# Mutating a minibinder against holo-[acyl-carrier-protein] synthase

The target is holo-[acyl-carrier-protein] synthase from Microbacteriaceae.

Target sequence: MTLRVHVGTDLVTISRIDAMTVKGGRDWLESIWTAQELAYSELRPDRLATRWAAKEATIKALGLGIGRIEPIDIEIVSTSGAAPSLRLSASAERRASEMKVTSMSVSLSHERDLALAYVALLAEE

Starting binder: RRRRRRSRFDDDRDDRLEFVRELIEDPGDDLEKASAADALEIIELYIILLKRIARRNAGNPEIRRRAERKVDRLEREYRKIEREQRRQ

In silico complex, binder last:
Amino acid sequence: MTLRVHVGTDLVTISRIDAMTVKGGRDWLESIWTAQELAYSELRPDRLATRWAAKEATIKALGLGIGRIEPIDIEIVSTSGAAPSLRLSASAERRASEMKVTSMSVSLSHERDLALAYVALLAEE
Amino acid sequence: RRRRRRSRFDDDRDDRLEFVRELIEDPGDDLEKASAADALEIIELYIILLKRIARRNAGNPEIRRRAERKVDRLEREYRKIEREQRRQ
């Protein structure tokens, strides 16, 4: 058995995400962030943006083109006092199963107007 | 007193229609001026919005079809930029 690391990173402008939440309204918000993500983020632009970056980083690590994985299918799970983790469903879960992903890690950061996420997936070849 | 904004998501049909029009018309100039990484993100954000607008407006064929056509165009542009980045 051989294991391979798949990585994805994404860097986003927080004010751009904030502007898009204003333009898109609740329908847009609920199409991208899960109810739990919205509750945790409290609509703070920095929290929304780091979760968006994590979804993008995850999609990059899963290696499919645009439109193949929906951001809503990738949830960043936040628990007080613990590092965030990933929960995949639907399109993202199917792709992760195809790749034989056995472990997932995510790290988030933000500073000034930038939000960053790194994602690492461990998969069997 | 802390002003609690009424939900920024309250229905205002006129504002929503203008928002849709702006989305359908706007991304070209932004895309031409953006770096490749910025362009990919801008395109994806607009695709997500347009898909939702199409679903929300299933009963308005003109809006739905225009949004869907724009999505198709934007997805093609995304793939073009993505391929160009891989050559680098």
């Amino acid at each position: 058995m051989t294991l391979r690391v798949h990585v994805g990173t994404d860097l986003v402008t927080i004010s751009r995400i904030d502007a898009m939440t204003v333009k898109g309204g609740r329908d847009w918000l609920e199409s991208i962030w899960t109810a739990q993500e919205l509750a945790y983020s409290e609509l703070r632009p920095d929290r929304l943006a780091t979760r968006w970056a994590a979804k993008e980083a995850t999609i990059k690590a899963l290696g499919l083109g645009i439109g193949r994985i929906e951001p809503i299918d990738i949830e960043i799970v936040s628990t007080s006092g613990a590092a965030p983790s990933l929960r995949l469903s639907a399109s993202a879960e199917r792709r992760a199963s195809e790749m034989k992903v056995t472990s997932m890690s995510v790290s988030l950061s933000h500073e000034r107007d930038l939000a960053l996420a790194y994602v690492a997936l461990l998969a069997e070849e | 007193r802390r002003r609690r904004r009424r939900s920024r998501f309250d229905d205002d049909r006129d504002d929503r229609l203008e928002f849709v029009r702006e989305l359908i018309e706007d991304p070209g100039d932004d895309l031409e001026k953006a770096s490749a990484a910025d362009a990919l993100e801008i395109i994806e954000l607009y695709i997500i919005l347009l898909k939702r607008i199409a679903r929300r407006n299933a009963g308005n064929p003109e809006i739905r079809r225009r949004a869907e056509r724009k999505v198709d165009r934007l997805e093609r542009e995304y793939r073009k930029i993505e391929r160009e980045q891989r050559r680098q």

All structures and binding outcomes here are predicted by computation; none is measured.

## Step 1: R8F

R8F leaves predicted binding about the same, so the starting design remains the running best. Binder Arg8, in a loop, only grazes target Asp18 and Val22, and phenylalanine finds no lasting partner there.

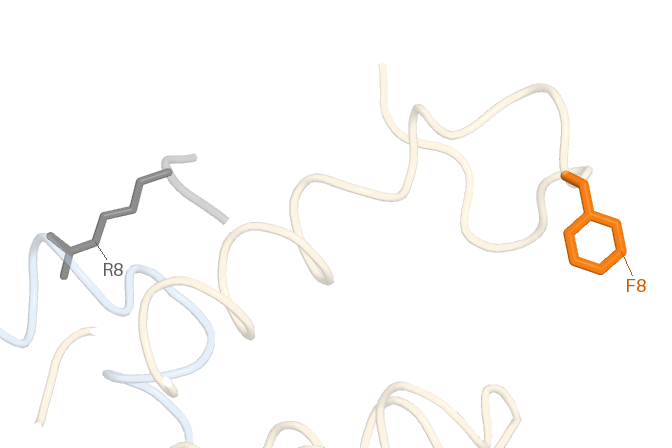
R8F, with the old binder overlaid on the new pose and no target residue near enough to draw; close-ups show old side chains gray, new ones orange and target residues blue. In every panel, a dashed line is a polar contact in that particular model; only those that persist from model to model count as bonds in the text.

## Step 2: D38A+I48L+R55Y+R56Y

The D38A+I48L+R55Y+R56Y variant is predicted to bind more weakly and is dropped. All four positions lie in binder helix 2, where Ile48 rests against target Trp28, Ile32, Trp52 and Pro71, and Arg56 forms a salt bridge with target Asp27. Tyrosine cannot supply that charge, but the variant's placement is uncertain and no single mutation can be blamed.

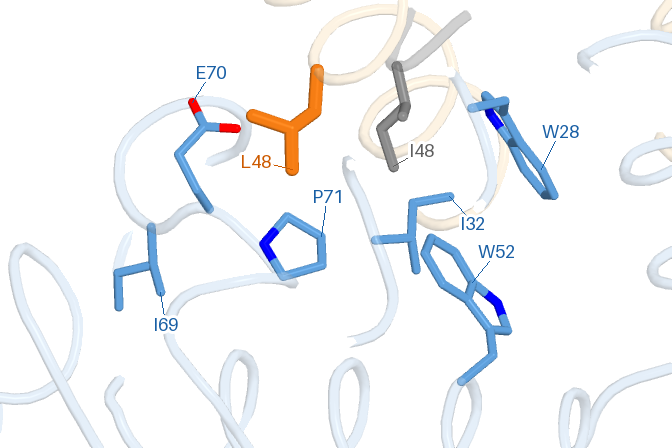
I48L, overlaid on the earlier pose, with target Trp28, Ile32, Trp52 and Pro71.

## Step 3: F19Q+Y78L

With F19Q+Y78L, the binder is predicted to bind more weakly, and neither mutation is kept. Phe19 in binder helix 1 lies against target Lys23, and Tyr78 in helix 3 against target Ile66. Losing these aromatic surfaces may matter, though no reliable pose emerges to show it.

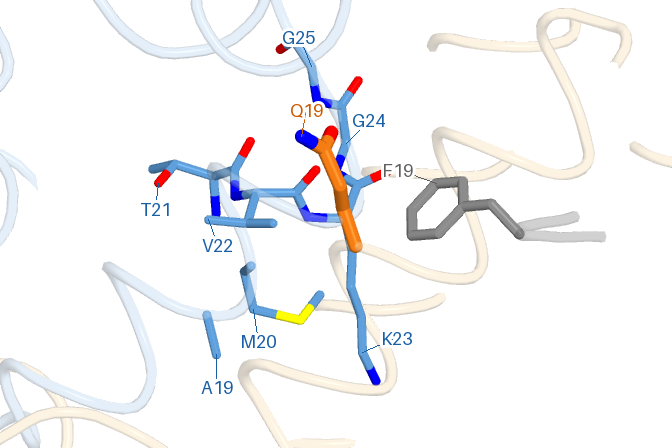
F19Q, overlaid on the earlier pose, near target Met20, Val22 and Lys23.

## Step 4: D30E

Predicted binding is essentially unchanged by D30E, which is not adopted. Binder Asp30 in helix 1 has no stable contact, while the longer glutamate reaches target Arg16. The new salt bridge brings no evident gain, perhaps because water competes for exposed charges.

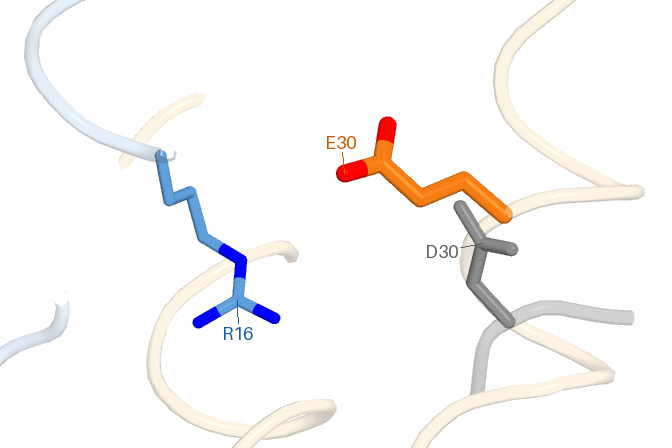
D30E with target Arg16.

## Step 5: F9H+E22W+L49H+R52Y

F9H+E22W+L49H+R52Y is predicted to bind about as tightly as the running best, which stays. The binder's loop loses the Phe9 contacts with target Gly25, Arg26 and Leu29, while its new Trp22 meets target Lys23. In helix 2, His49 keeps leucine's contact with target Trp28 and adds a hydrogen bond. Tyr52 stays against target Asp27 and Ser31 but lacks arginine's hydrogen bond to the serine. Gains and losses may cancel.

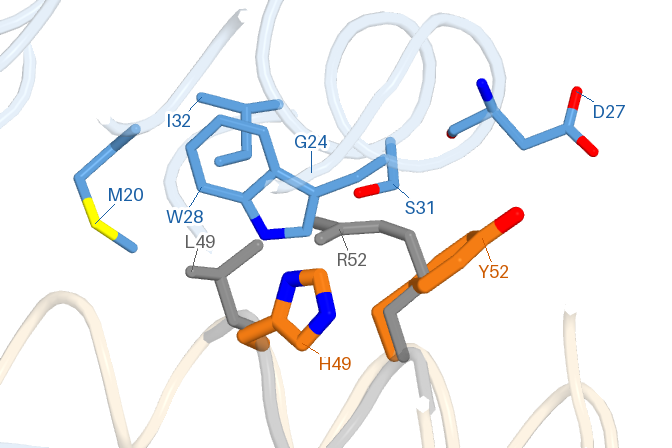
R52Y and L49H with target Asp27, Trp28 and Ser31.

## Step 6: L49R+R52Y

L49R+R52Y also makes little difference to predicted binding and is set aside. It puts a charge where binder Leu49 touches target Trp28 and removes one beside target Asp27. The pose is too uncertain to tell how either is accommodated.

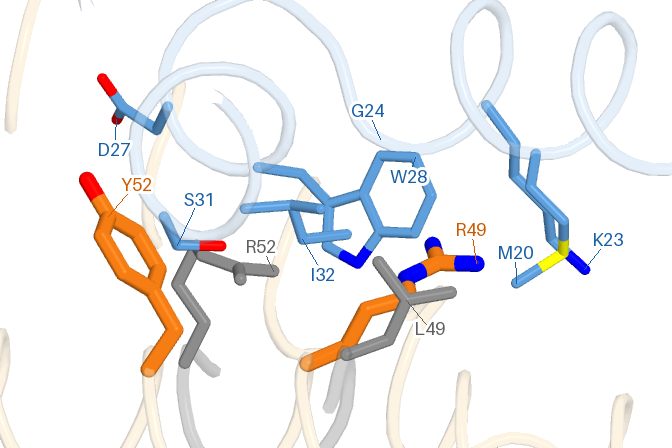
R52Y and L49R with target Lys23, Asp27, Trp28 and Ser31.

## Step 7: R8F+E44P

The R8F+E44P design is predicted to bind more tightly and becomes the running best. R8F alone was neutral, which points to E44P in helix 2. Binder Glu44 touches target Trp52 and Ile66 but sits close to the like charge of target Glu56. Proline keeps the tryptophan contact and plausibly relieves that repulsion. Nearby, binder Glu41 gains a hydrogen bond to target Thr13 and a salt bridge with target Arg16.

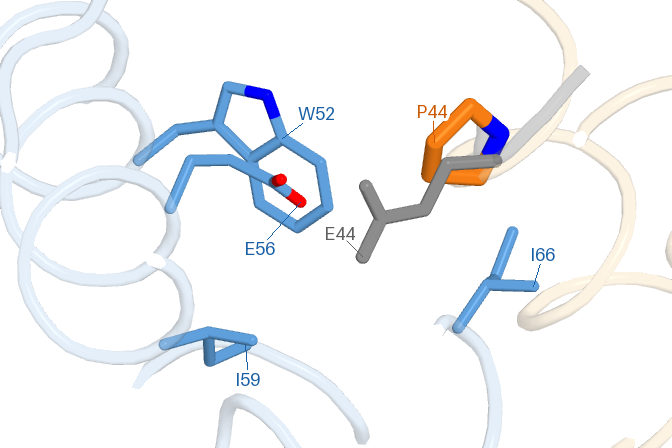
E44P with target Trp52, Glu56 and Ile66.

## Step 8: D38E+R52K+R56S+Y78V

Combining D38E+R52K+R56S+Y78V gives a binder predicted to bind far more weakly, and it is discarded. In the running best, Asp38 pairs with target Arg16, Arg52 and Arg56 both pair with target Asp27, and Tyr78 covers target Ile66. All of these contacts are altered at once, and without a dependable pose their contributions cannot be separated.

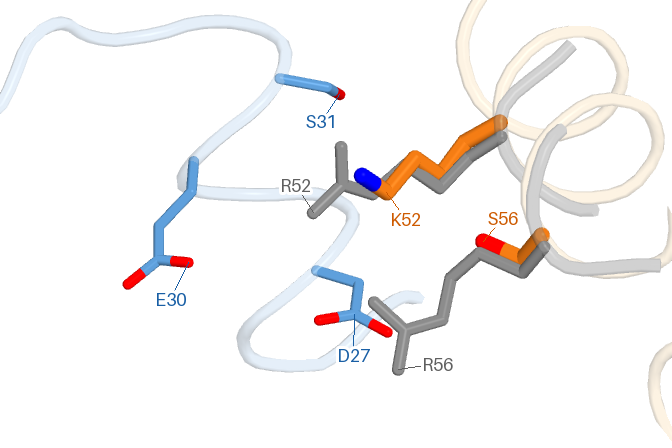
R52K and R56S with target Asp27, Glu30 and Ser31.

## Step 9: R6F

R6F has no appreciable effect on predicted binding and is not carried forward. Neither arginine nor phenylalanine at this binder loop position holds a contact with the target.

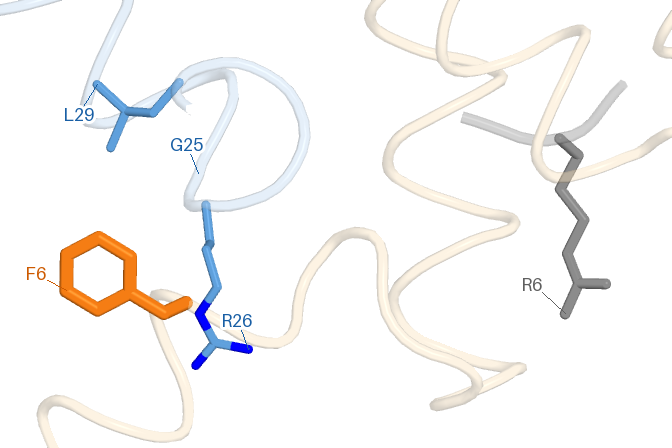
R6F, with the old binder overlaid on the new pose, near target Gly25, Arg26 and Leu29.

## Step 10: L45I

The L45I variant is predicted to bind more weakly, so leucine stays. Binder Leu45, in helix 2, nestles among target Arg16, Ile17, Met20, Trp28 and Trp52, and its backbone hydrogen-bonds to Trp28. Isoleucine retains only Met20 and Trp52. It is the same size but branches nearer the backbone, a shape that seems to fit this pocket less well.

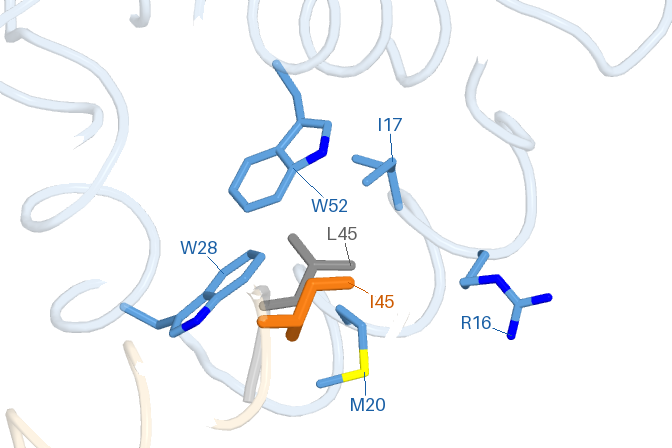
L45I with target Arg16, Ile17, Met20, Trp28 and Trp52.

## Step 11: P44E+R56K

After P44E+R56K, the binder is predicted to bind more weakly, and both mutations are rejected. Glutamate again sits beside target Glu56, and binder Glu41 loses its hydrogen bonds to target Thr13. Binder Lys56 only brushes target Asp27, where arginine made a salt bridge. The result agrees with step 7, although either mutation could contribute.

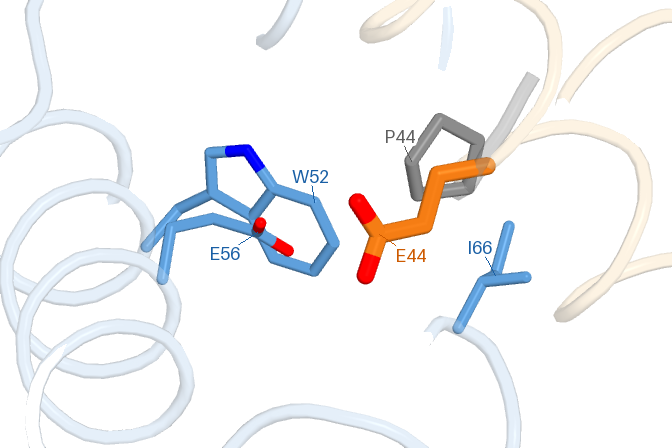
P44E with target Trp52, Glu56 and Ile66.

## Step 12: I48L

On its own, I48L is predicted to bind about equally well, and the running best is unchanged. Leucine touches target Ile32, Trp52 and Pro71 just as isoleucine does. This tolerance suggests that the loss in step 2 involved the other mutations.

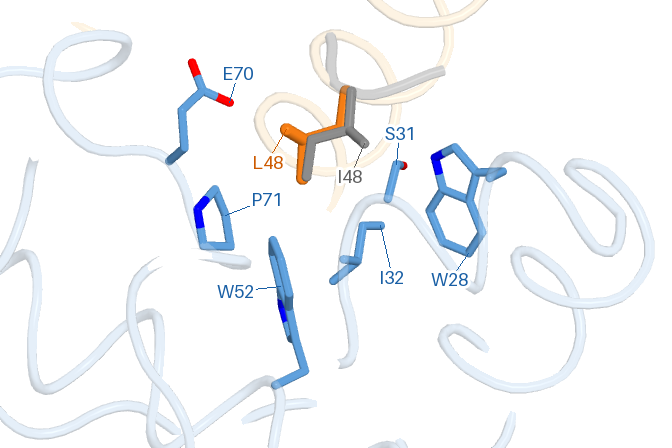
I48L with target Trp28, Ile32, Trp52 and Pro71.

## Step 13: Y46I+I47Y

The swap Y46I+I47Y is predicted to bind more weakly and is not kept. In helix 2, binder Tyr46 lies against target Met20 and hydrogen-bonds to target Lys23, and the shorter isoleucine does neither. Binder Tyr47 keeps the contact with target Ile66 and adds Gly67, so position 46 is the likelier cause, though it is not tested alone.

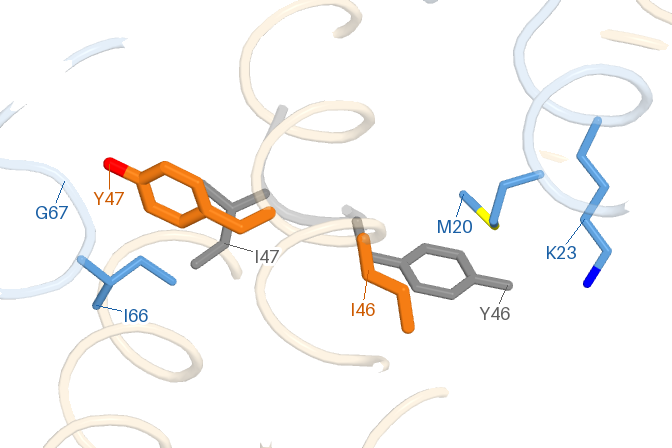
I47Y and Y46I with target Met20, Lys23, Ile66 and Gly67.

## Step 14: R55I

With R55I, the design is predicted to bind more tightly and takes over as the running best. Binder Arg55, in helix 2, only skims target Ser31, and isoleucine has no persistent contact, so direct contacts do not explain the gain. A small shift in seating may: binder Leu23 and Leu49 now reach target Lys23, and binder Ile48 reaches target Trp28.

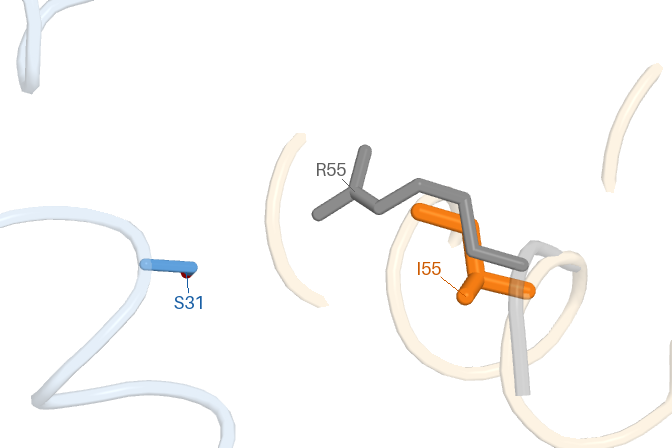
R55I with target Ser31.

## Step 15: L45V

L45V is predicted to bind far more weakly, and Leu45 is again retained. The variant has no trustworthy pose. Valine branches early like isoleucine and is also smaller, so it probably fills even less of the pocket around target Ile17, Met20 and Trp28.

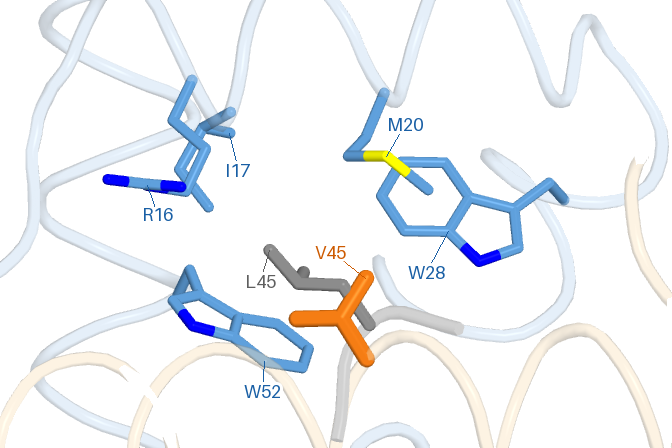
L45V with target Arg16, Ile17, Met20, Trp28 and Trp52.

## Step 16: P44K

The P44K variant is predicted to bind far more weakly, so proline stays. Lysine forms a salt bridge with target Glu56 and touches target Ile66, but gives up target Trp52. Binder Glu41 also loses target Thr13, and the binder's Leu45 backbone loses its hydrogen bond to target Trp28. Since proline beats both charges, a compact residue that lets its neighbours settle seems more valuable here than charge pairing.

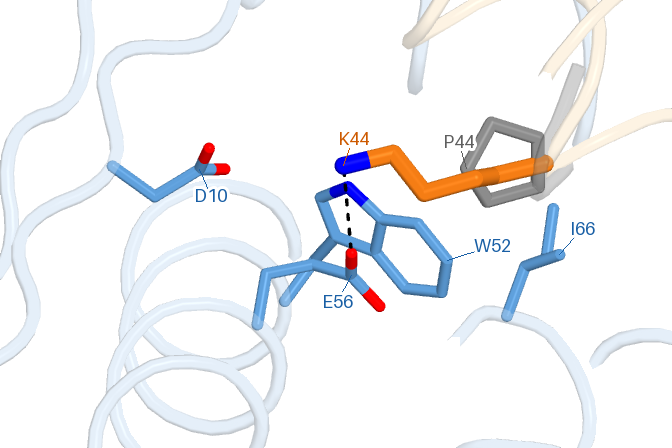
P44K with target Asp10, Trp52, Glu56 and Ile66.

## Step 17: D26P+I47L+I48M+R52Y

Carrying D26P+I47L+I48M+R52Y, the binder is predicted to bind far more weakly, and the set is dropped. The mutations put proline into helix 1, reshape the contacts with target Ile66 and Trp52, and remove binder Arg52's salt bridge with target Asp27. No convincing pose remains, and R52Y appeared in neutral variants earlier, so the cause is unresolved.

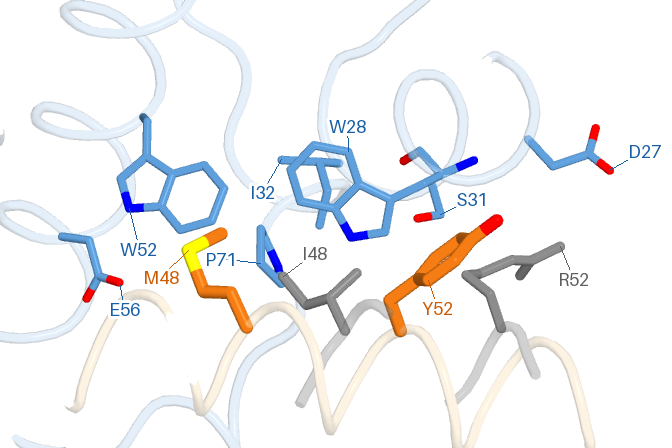
I48M and R52Y with target Asp27, Trp28, Ser31, Ile32 and Trp52.

## Step 18: R6F+P27V+I48S+R65G

R6F+P27V+I48S+R65G is predicted to bind far more tightly, and all four mutations enter the running best. Only binder position 48 touches the target. Serine gives up isoleucine's contacts with target Ile32 and Pro71, stays against Trp52, and hydrogen-bonds to Trp28, whose ring NH suits a small polar partner. Meanwhile binder Pro44 loses target Trp52, and binder Leu45 loses target Trp28.

I48S is a plausible contributor but is not isolated. R6F was neutral earlier, while P27V in helix 1 and R65G in helix 3 could act through the binder's fold.

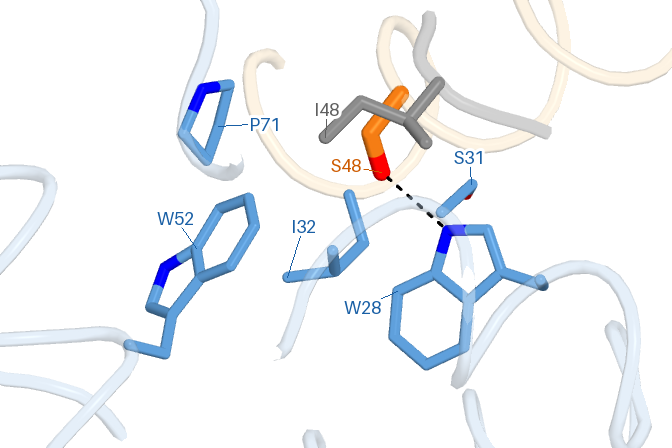
I48S with target Trp28, Ile32, Trp52 and Pro71.

## Step 19: F6Y+S48D+R56E+Y78F

The F6Y+S48D+R56E+Y78F variant is predicted to bind far more weakly and is rejected. Its pose is unreliable, so any explanation is tentative. Binder Asp48 would place a charge among the target's tryptophans, and binder Glu56 would turn the salt bridge with target Asp27 into a repulsion. The other two mutations only add or remove a hydroxyl.

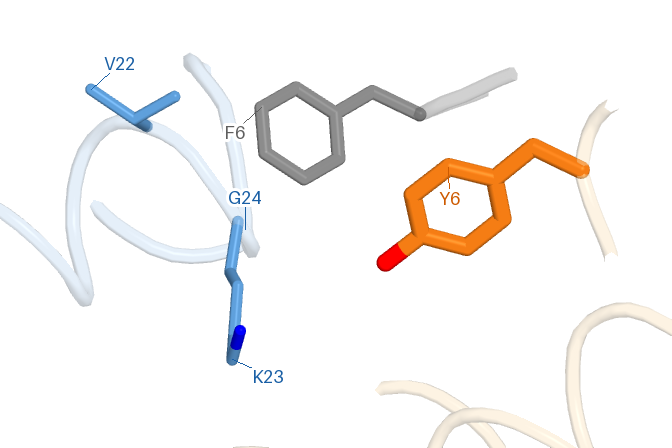
F6Y, overlaid on the earlier pose, near target Val22, Lys23 and Gly24.

## The final design

The best design comes from step 18 and carries R6F+R8F+P27V+E44P+I48S+R55I+R65G. It is predicted to bind far more tightly than the start, with a confidently modelled interface.

Final binder: RRRRRFSFFDDDRDDRLEFVRELIEDVGDDLEKASAADALEIIPLYISLLKRIAIRNAGNPEIRGRAERKVDRLEREYRKIEREQRRQ

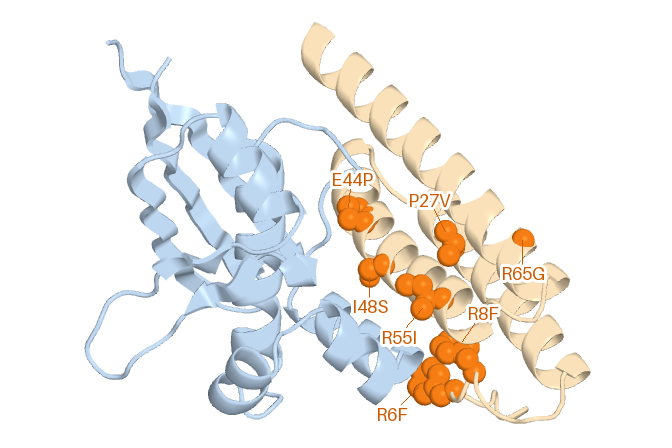
The final complex, with the target pale blue, the binder pale orange and side chains that differ from the start as orange spheres.

## What this target wants

The predictions favor a helix laid across the hydrophobic patch of target Ile17, Met20, Trp28 and Trp52. The clearest preferences are leucine at binder position 45, rather than isoleucine or valine, and compact proline at 44, rather than glutamate or lysine. Position 48 accepts isoleucine or leucine, while the best design has a serine there that hydrogen-bonds to target Trp28. Isoleucine is favored over arginine at 55, apparently indirectly.

The surrounding contacts rest on less direct evidence. Binder Tyr46 and Leu49 cover target Met20 and Lys23, and binder Ile47 and Tyr78 cover target Ile66, so sizeable side chains with nonpolar surface appear to suit these spots. At the rim, the models favor complementary charges: binder Glu41 with target Arg16 and Thr13, binder Lys51 with target Glu70, and binder Arg52 and Arg56 with target Asp27. Every variant replacing binder Arg56 or Tyr78 fares worse, though always alongside other mutations.

The predictions argue against shrinking binder Leu45, placing acids beside target Glu56 or Asp27, and adding a salt bridge at the expense of the neighbouring fit.